# Holo-[acyl-carrier-protein] synthase: swaps in a two-helix minibinder

The target is holo-[acyl-carrier-protein] synthase from Hyphomicrobiales.

Target sequence: MILGLGSDLVNVKRIRRSVDGLGERWVNKVLVRGEIERASAWNDAMYIAKLFAAKEACSKALGTGMMNGVHWHDFEIVLPNKAIFSNNALHRLNEISGEARQGYVFLDVFCRNGLAGAIVVISNSRVLR

Starting minibinder: DDDDDDDEELLRFFLAFIRRSFARFLRDLPDPDDPFAQARINAMNELLQRRARRFLRRIRRRR

This is the structural model for those sequences.
């Protein structure tokens, strides 16, 4: 059963402007430590844009957006296709998955022509794999 | 089992639609730095979100 769907497109140059203008502090607000450790550089705008789009898509798939206690650090993205939910995002995932708490997250991330995009599906079945 | 197979097929069709919509949008966006590009990006995000919600409502009605 499909429990949630989300998608997002992000302009990489807007991410670059945020990185350049707001610095590492802004990057730390969006990315978790594991994501930063996996980056080739802390200011890799393409990498950050992919993760930004993926997290937005995750929050949309939960039906919350980045609201109602769901925050950027509740998600950890491991490219190419893994999304880990924690804290309030995990609680929301369990809520929509029901008593079984078997929510599976499918993630597709891509970049082309200066845009990063992501598609997220939440399912109680591993059929999508 | 049959319902699960039908849901998977519907999802694959919807994902293909989203991917084709992204591909068409990327081809038709002449310059992501265009002052109007961000408005077009925002509009596409809103459209795809509305389509996702509609699709979920359709899936839930079958259940």
């Amino acid at each position: 059963m499909i429990l949630g769907l989300g998608s997002d497109l992000v302009n990489v140059k807007r991410i670059r402007r945020s990185v350049d203008g707001l610095g590492e502090r802004w990057v730390n607000k969006v990315l978790v430590r594991g994501e930063i450790e996996r980056a080739s550089a802390w200011n890799d705008a393409m990498y950050i844009a992919k993760l930004f789009a993926a997290k937005e898509a995750c929050s949309k798939a939960l039906g919350t957006g980045m609201m109602n206690g769901v925050h950027w650090h509740d998600f950890e993205i491991v490219l190419p296709n893994k999304a880990i939910f924690s804290n309030n995002a995990l609680h929301r995932l369990n809520e929509i998955s029901g008593e079984a708490r078997q929510g599976y997250v499918f993630l597709d991330v891509f970049c082309r022509n200066g845009l990063a995009g992501a598609i997220v599906v939440i399912s109680n079945s591993r059929v999508l794999r | 089992d049959d319902d699960d197979d039908d849901d998977e097929e519907l999802l694959r069709f919807f994902l293909a639609f989203i991917r084709r919509s992204f591909a068409r949008f990327l081809r038709d966006l002449p310059d992501p730095d265009d002052p109007f590009a961000q408005a077009r990006i925002n509009a596409m995000n809103e459209l795809l979100q509305r389509r996702a919600r509609r699709f979920l409502r359709r899936i839930r009605r079958r259940r």

Everything here is computed, not measured: the structures are modelled, and each binding outcome is a prediction drawn from how a model scores the interface.

## Trial 1: L56M

What's the predicted binding outcome of L56M, a swap in the binder's helix 2, with the starting design as the baseline?

Result: No meaningful shift is predicted, so the baseline keeps L56. The leucine packs on the target's G4 and L5. The methionine still covers both and also reaches I2 and L3. Both side chains are greasy and similar in size, which probably explains why little changes.

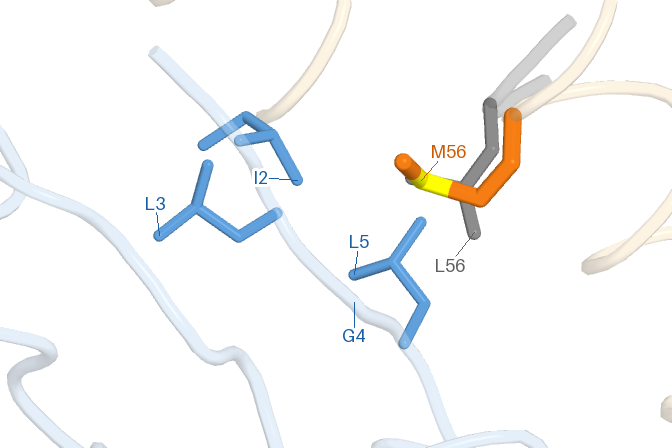
L56M, with the old side chain in gray, the new one in orange and the target's I2, L3, G4 and L5 in blue. The close-ups each come from a single predicted structure, whose polar contacts are dashed; the description keeps to bonds found in a majority of the models.

## Trial 2: L56Y

Same position, new side chain. Does the L56Y swap tend to improve or spoil binding to the target?

Result: It is predicted to spoil it, and L56 stays. Tyrosine packs on the target's I2 and L3, and its side chain hydrogen-bonds to the backbone of L3, but the leucine's packing on G4 and L5 is gone. The likely reason is that one polar contact doesn't repay that lost greasy contact.

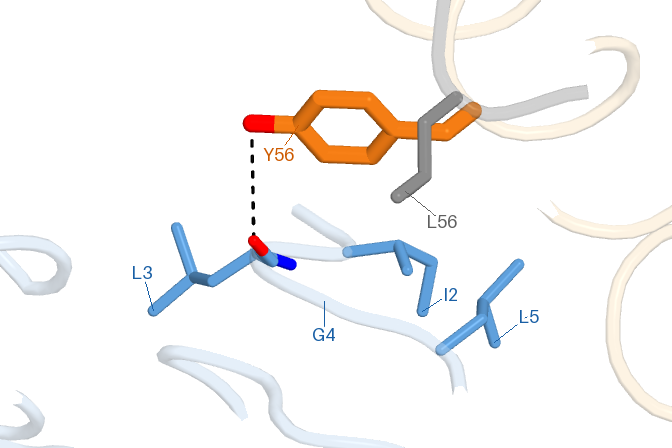
L56Y beside the target's I2, L3, G4 and L5.

## Trial 3: A52I

If A52I were adopted, also in helix 2, would it be worth keeping for binding?

Result: Yes, binding is predicted to improve, and I52 joins the baseline. The small alanine makes only faint contact with the target's L5, while isoleucine packs on both L5 and G6. Some neighbors give up contacts: N45 with D8, Q49 with K60, and L56 with G4. Since this swap was made alone, the gain belongs to it, probably because a larger greasy side chain covers more of the target here.

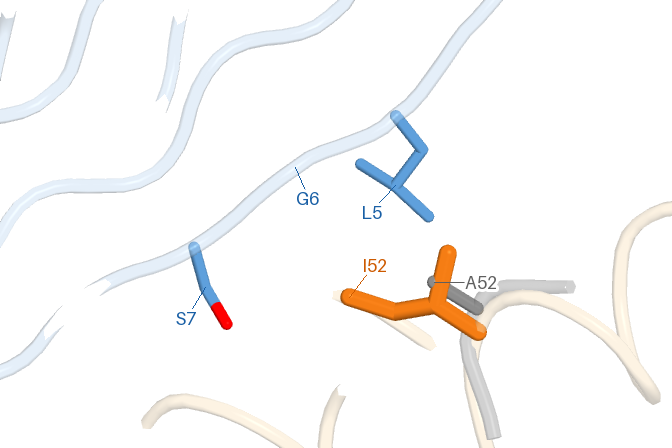
A52I beside the target's L5, G6 and S7.

## Trial 4: E8D + I52V

What's the predicted binding outcome of E8D + I52V, one swap in helix 1 and one in helix 2?

Result: A reduction is predicted, and neither swap is kept. V52 holds on to the target's L5 but loses G6. E8 lies loosely near S125, V127 and R129, and the shorter D8 is left near R129 alone. Valine's smaller size may be part of the cause, but the pair can't separate the two swaps.

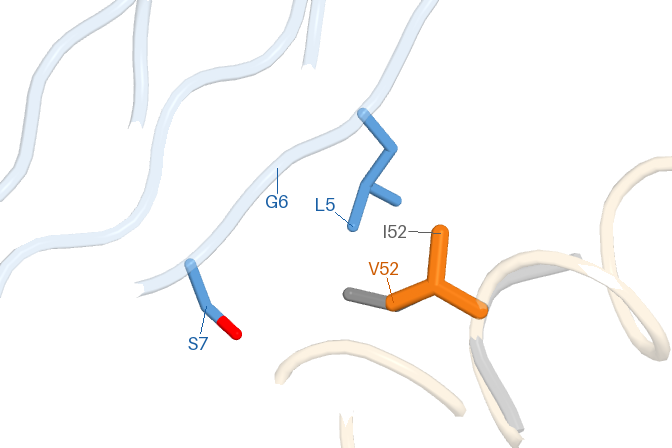
I52V beside the target's L5, G6 and S7.

## Trial 5: R19Y + Q49D

Now a pair on opposite helices. Does R19Y + Q49D tend to improve or spoil binding?

Result: It is predicted to improve it, and both swaps enter the baseline. In helix 1, R19 forms a salt bridge with the target's D108; Y19 replaces that with a hydrogen bond to D108 and packs on D108 and I119. In helix 2, Q49 has only loose contact with K60, whereas D49 forms a salt bridge with it. Opposite charges at D49 and K60 plausibly help, but the two swaps share the credit.

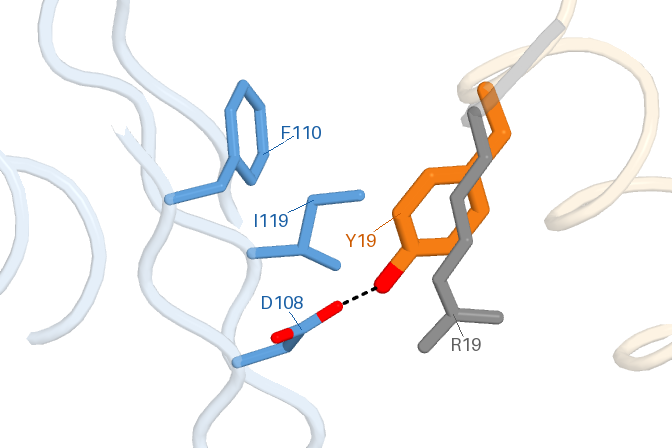
R19Y beside the target's D108, F110 and I119.

## Trial 6: Y19R + I52R

If Y19R + I52R were adopted, would it be worth keeping for binding?

Result: No, binding is predicted to decline sharply, and the baseline stands. R19 brings back the salt bridge with the target's D108 but loses the packing on I119. R52 hydrogen-bonds to the backbone of L5 and still packs on L5, but not on G6. Putting charge where greasy side chains sat may be the trouble, though this pair doesn't say which swap matters more.

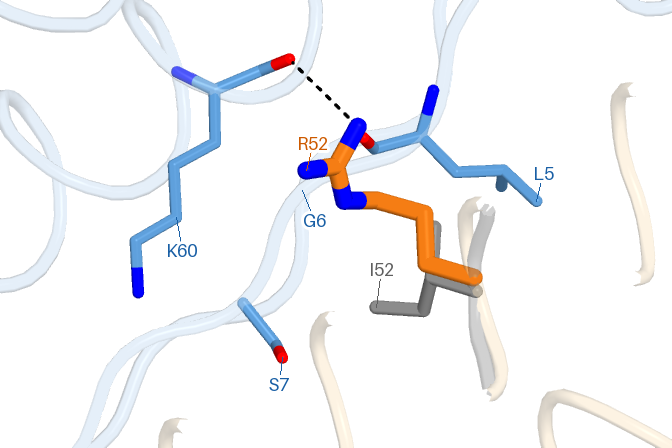
I52R beside the target's L5, G6, S7 and K60.

## Trial 7: E8R + L56A

What's the predicted binding outcome of E8R + L56A?

Result: A large reduction is predicted, and both swaps are dropped. R8 actually gains contact, packing on the target's R129 and hydrogen-bonding to its backbone. A56, by contrast, has no steady contact, where L56 packs on G4 and L5. Alanine is probably too small to fill that space, but E8R came along too, so the blame can't be assigned.

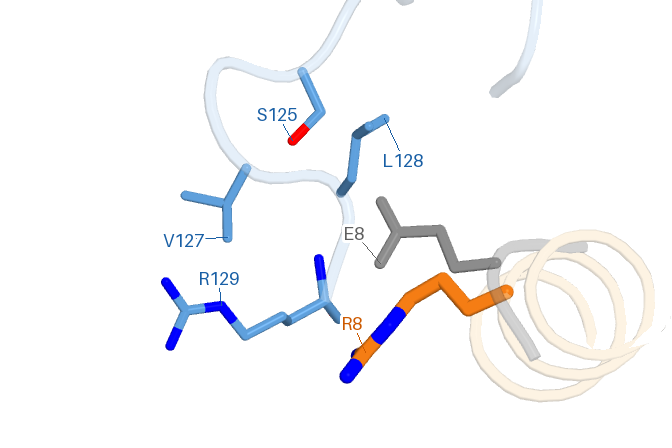
E8R beside the target's S125, V127, L128 and R129.

## Trial 8: D4G + F55W

Does D4G + F55W tend to improve or spoil binding to the target?

Result: It is predicted to do neither, so the baseline is unchanged. Near the start of helix 1, D4 only grazes the target's M1, and G4 of the binder loses even that. In helix 2, F55 packs on L5, and W55 packs on I2 as well. Both are large aromatic side chains, which may be why the exchange is tolerated.

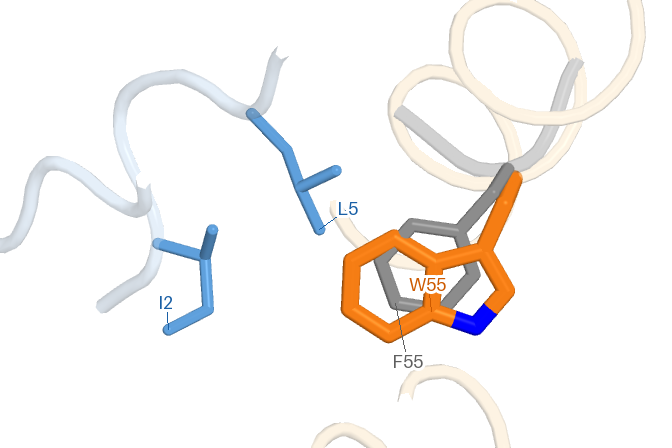
F55W beside the target's I2 and L5.

## Trial 9: L11F + N45F

If L11F + N45F were adopted, putting a phenylalanine on each helix, would it be worth keeping?

Result: No, a large decline in binding is predicted, and the baseline stays. L11 packs on the target's I2. N45 packs on L9, with side-chain hydrogen bonds to D8 and to the backbone of L9. The model doesn't settle on a reliable placement for the variant, so its new contacts can't be read. Phenylalanine can't make N45's side-chain hydrogen bonds, a likely but unisolated cause.

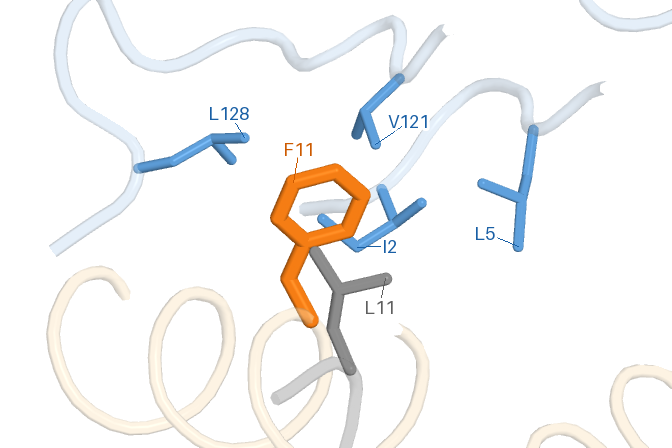
L11F, laid onto the earlier design's pose, beside the target's I2, L5, V121 and L128.

## Trial 10: L11W + F25W

Two tryptophans in helix 1: what's the predicted binding outcome of L11W + F25W?

Result: A large reduction is predicted, and neither is kept. W11 adds the target's V121 and L128 to its packing on I2. W25 keeps L9 but loses L115, and elsewhere F55 lets go of L5. Tryptophan's bulk may disturb the fit around it, though the contacts don't show which swap costs more.

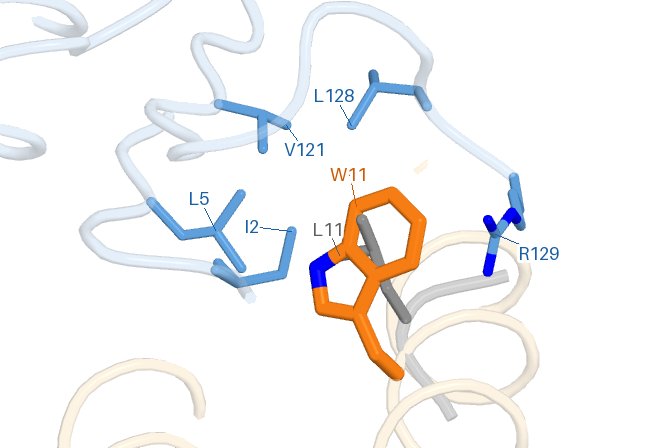
L11W beside the target's I2, L5, V121, L128 and R129.

## Trial 11: R12K + L48I + I52K

Does R12K + L48I + I52K tend to improve or spoil binding?

Result: It is predicted to spoil it badly, and the baseline stands. In helix 1, K12 packs on the target's R129, which R12 only grazes. In helix 2, I48 is as loosely placed near S7 as L48 was. K52 hydrogen-bonds to the backbone of L5 and packs on L5, but loses G6. Swapping a greasy side chain for a charged one at 52 is a plausible cause, not an isolated one.

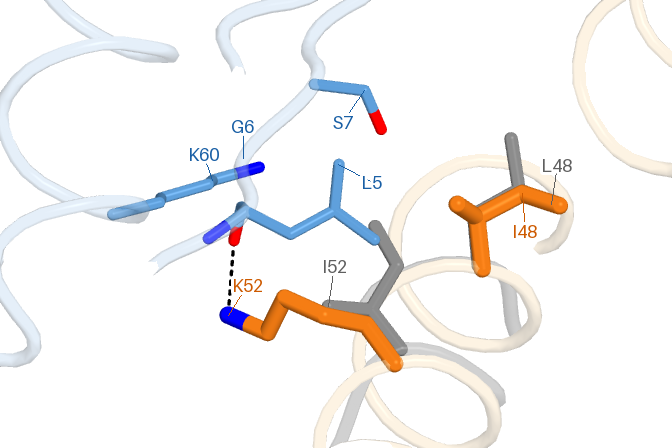
I52K and L48I beside the target's L5, G6, S7 and K60.

## Trial 12: I52R

If I52R were adopted by itself, would it be worth keeping for binding?

Result: No, binding is predicted to fall far, and I52 stays. With nothing else changed, the loss belongs to this swap on this baseline. R52 hydrogen-bonds to the backbones of the target's L5 and K60 and keeps packing on L5, while the contact with G6 goes. The contacts alone don't explain so large a drop.

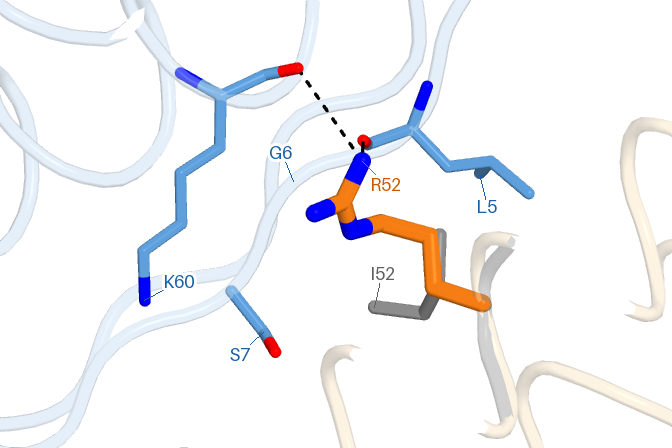
I52R beside the target's L5, G6, S7 and K60.

## Trial 13: E8D + P32F + D49P

What's the predicted binding outcome of E8D + P32F + D49P, which touches both helices and the loop between them?

Result: A large reduction is predicted, and none of the three is kept. D49 has a salt bridge with the target's K60, P32 lies loosely near N11 and N113, and E8 makes only faint contacts. The variant has no dependable modelled placement, so its contacts can't be compared. Proline tends to disrupt helices and carries no charge for K60, so D49P is a reasonable suspect, but only that.

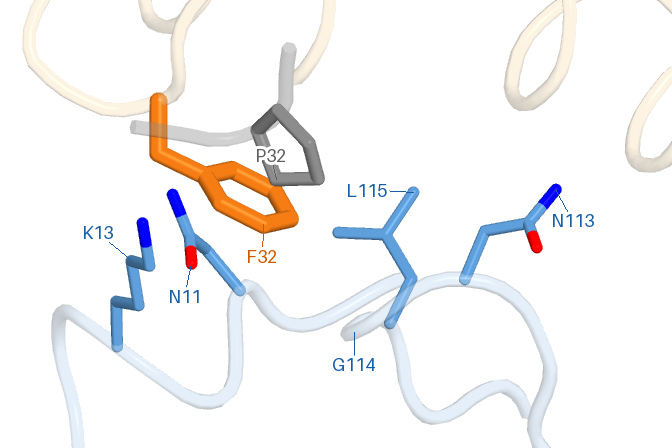
P32F beside the target's N11, K13, N113, G114 and L115.

## Trial 14: E9K + I52L

Does E9K + I52L tend to improve or spoil binding to the target?

Result: It is predicted to spoil it, so I52 and E9 remain. Neither E9 nor K9, in helix 1, has steady contact with the target. L52 packs on L5 and G6, as isoleucine does, and adds S7. The contacts look at least as good as before, so they don't explain the decline.

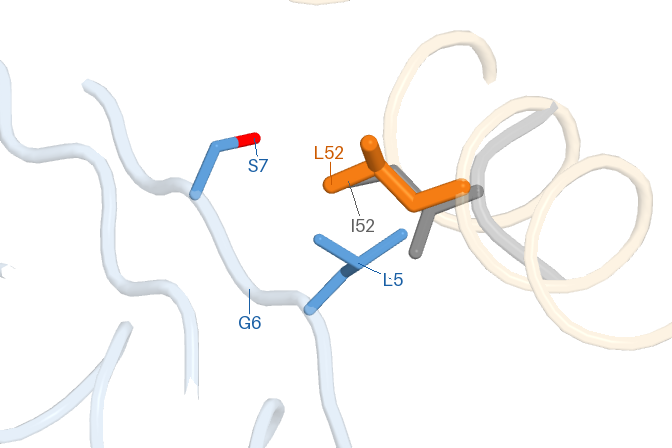
I52L beside the target's L5, G6 and S7.

## Trial 15: E8A + L26I + P30G

If E8A + L26I + P30G were adopted, two swaps in helix 1 and one in the loop, would it be worth keeping?

Result: Yes, binding is predicted to improve, and all three enter the baseline. I26 keeps its packing on the target's R112 and trades L115 for N113. A8 only grazes R129, and position 30 has no steady contact before or after. Elsewhere, F22 gains S7 and N45 gains D8. The contacts don't single out a cause, so the three swaps share the credit.

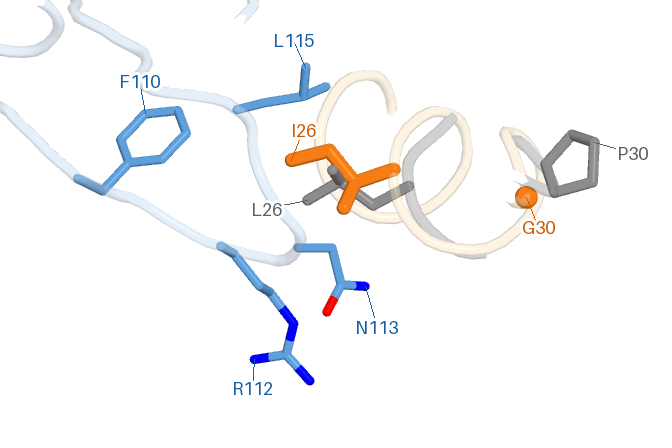
L26I and P30G beside the target's F110, R112, N113 and L115.

## Trial 16: F14M + I26S + Q38D

What's the predicted binding outcome of F14M + I26S + Q38D?

Result: No meaningful shift is predicted, and the baseline holds. M14 has only faint contact with the target's L5, where F14 packs on it. S26 keeps R112 and gains a backbone hydrogen bond to N113. In helix 2, D38 keeps the hydrogen bond to N11 and exchanges packing on R14 for a salt bridge with R17. Gains and losses may cancel, but the trial can't show it.

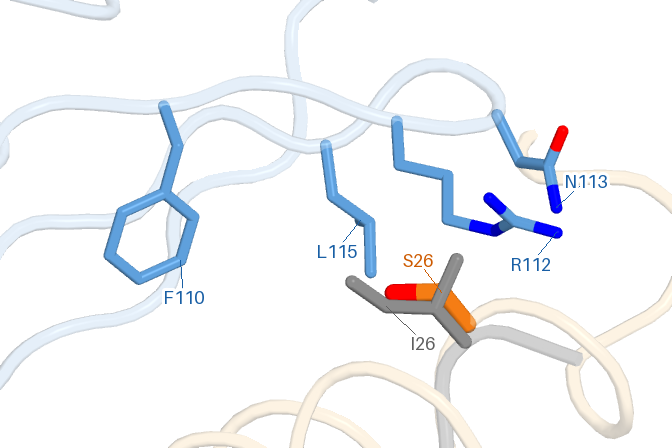
I26S beside the target's F110, R112, N113 and L115.

## Trial 17: F13D + F22M + I52R

Does F13D + F22M + I52R tend to improve or spoil binding?

Result: It is predicted to do neither, and the baseline is unchanged. Position 13 has no steady contact either way. M22 keeps the target's L9, F110 and I119 but loses S7. R52 packs on L5 and G6 and hydrogen-bonds to the backbones of L5 and K60. I52R alone was predicted to be very harmful on an earlier baseline, and the contacts don't explain why this group escapes that loss.

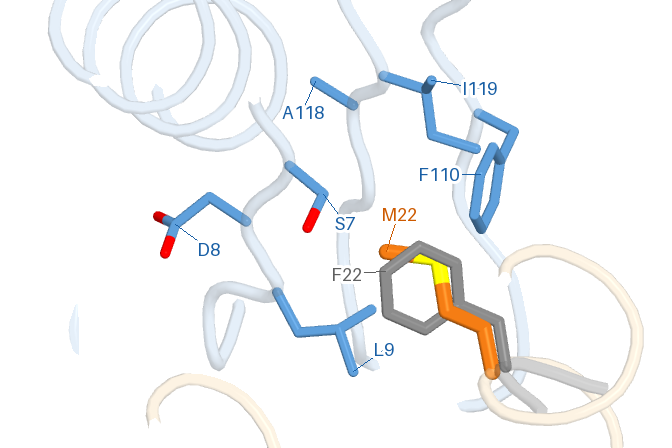
F22M beside the target's S7, D8, L9, F110, A118 and I119.

## The final design

The overall best is the baseline set by E8A + L26I + P30G, which also carries A52I and R19Y + Q49D. Its predicted binding is far better than the starting design's.

Final minibinder: DDDDDDDAELLRFFLAFIYRSFARFIRDLGDPDDPFAQARINAMNELLDRRIRRFLRRIRRRR

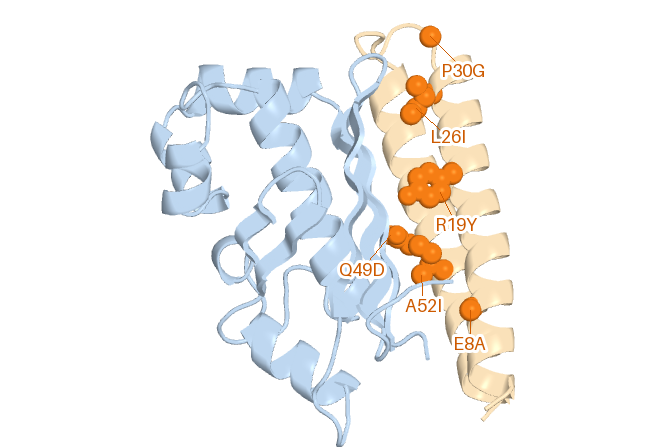
The whole final complex, with the target in pale blue, the binder in pale orange and the side chains that differ from the start as orange spheres.

## What this target wants from a binder

The predictions favor a greasy face on helix 1. L11, F14, L15, I18, F22, F25 and L29 pack against the target's I2, L5, L9, F110, L115, I119 and V121. Methionine at 14 or 22 appears only in groups that changed little; larger aromatics at 11 and tryptophan at 25 appear only in pairs with large losses.

On helix 2, position 52 favors isoleucine over alanine, the clearest gain. Valine, leucine and lysine there came with losses, though always in company. Arginine is a risk: very harmful alone, yet neutral in one later group. Position 56 favors leucine or methionine over tyrosine, and alanine is doubtful.

Polar side chains matter at the edges. Aspartate at 49 suits the target's K60, and tyrosine at 19 suits D108, though the two arrived together. D33 pairs with K13 but was never varied. N45 serves D8 and L9, so a greasy replacement looks unwise, if unproven. Position 38 can apparently be glutamine or aspartate.

Positions 8, 26 and 30 improved only as a trio, so their separate worth stays open. Best avoided, on these predictions, are charge at 52, side chains too small to fill 52 or 56, and proline within helix 2.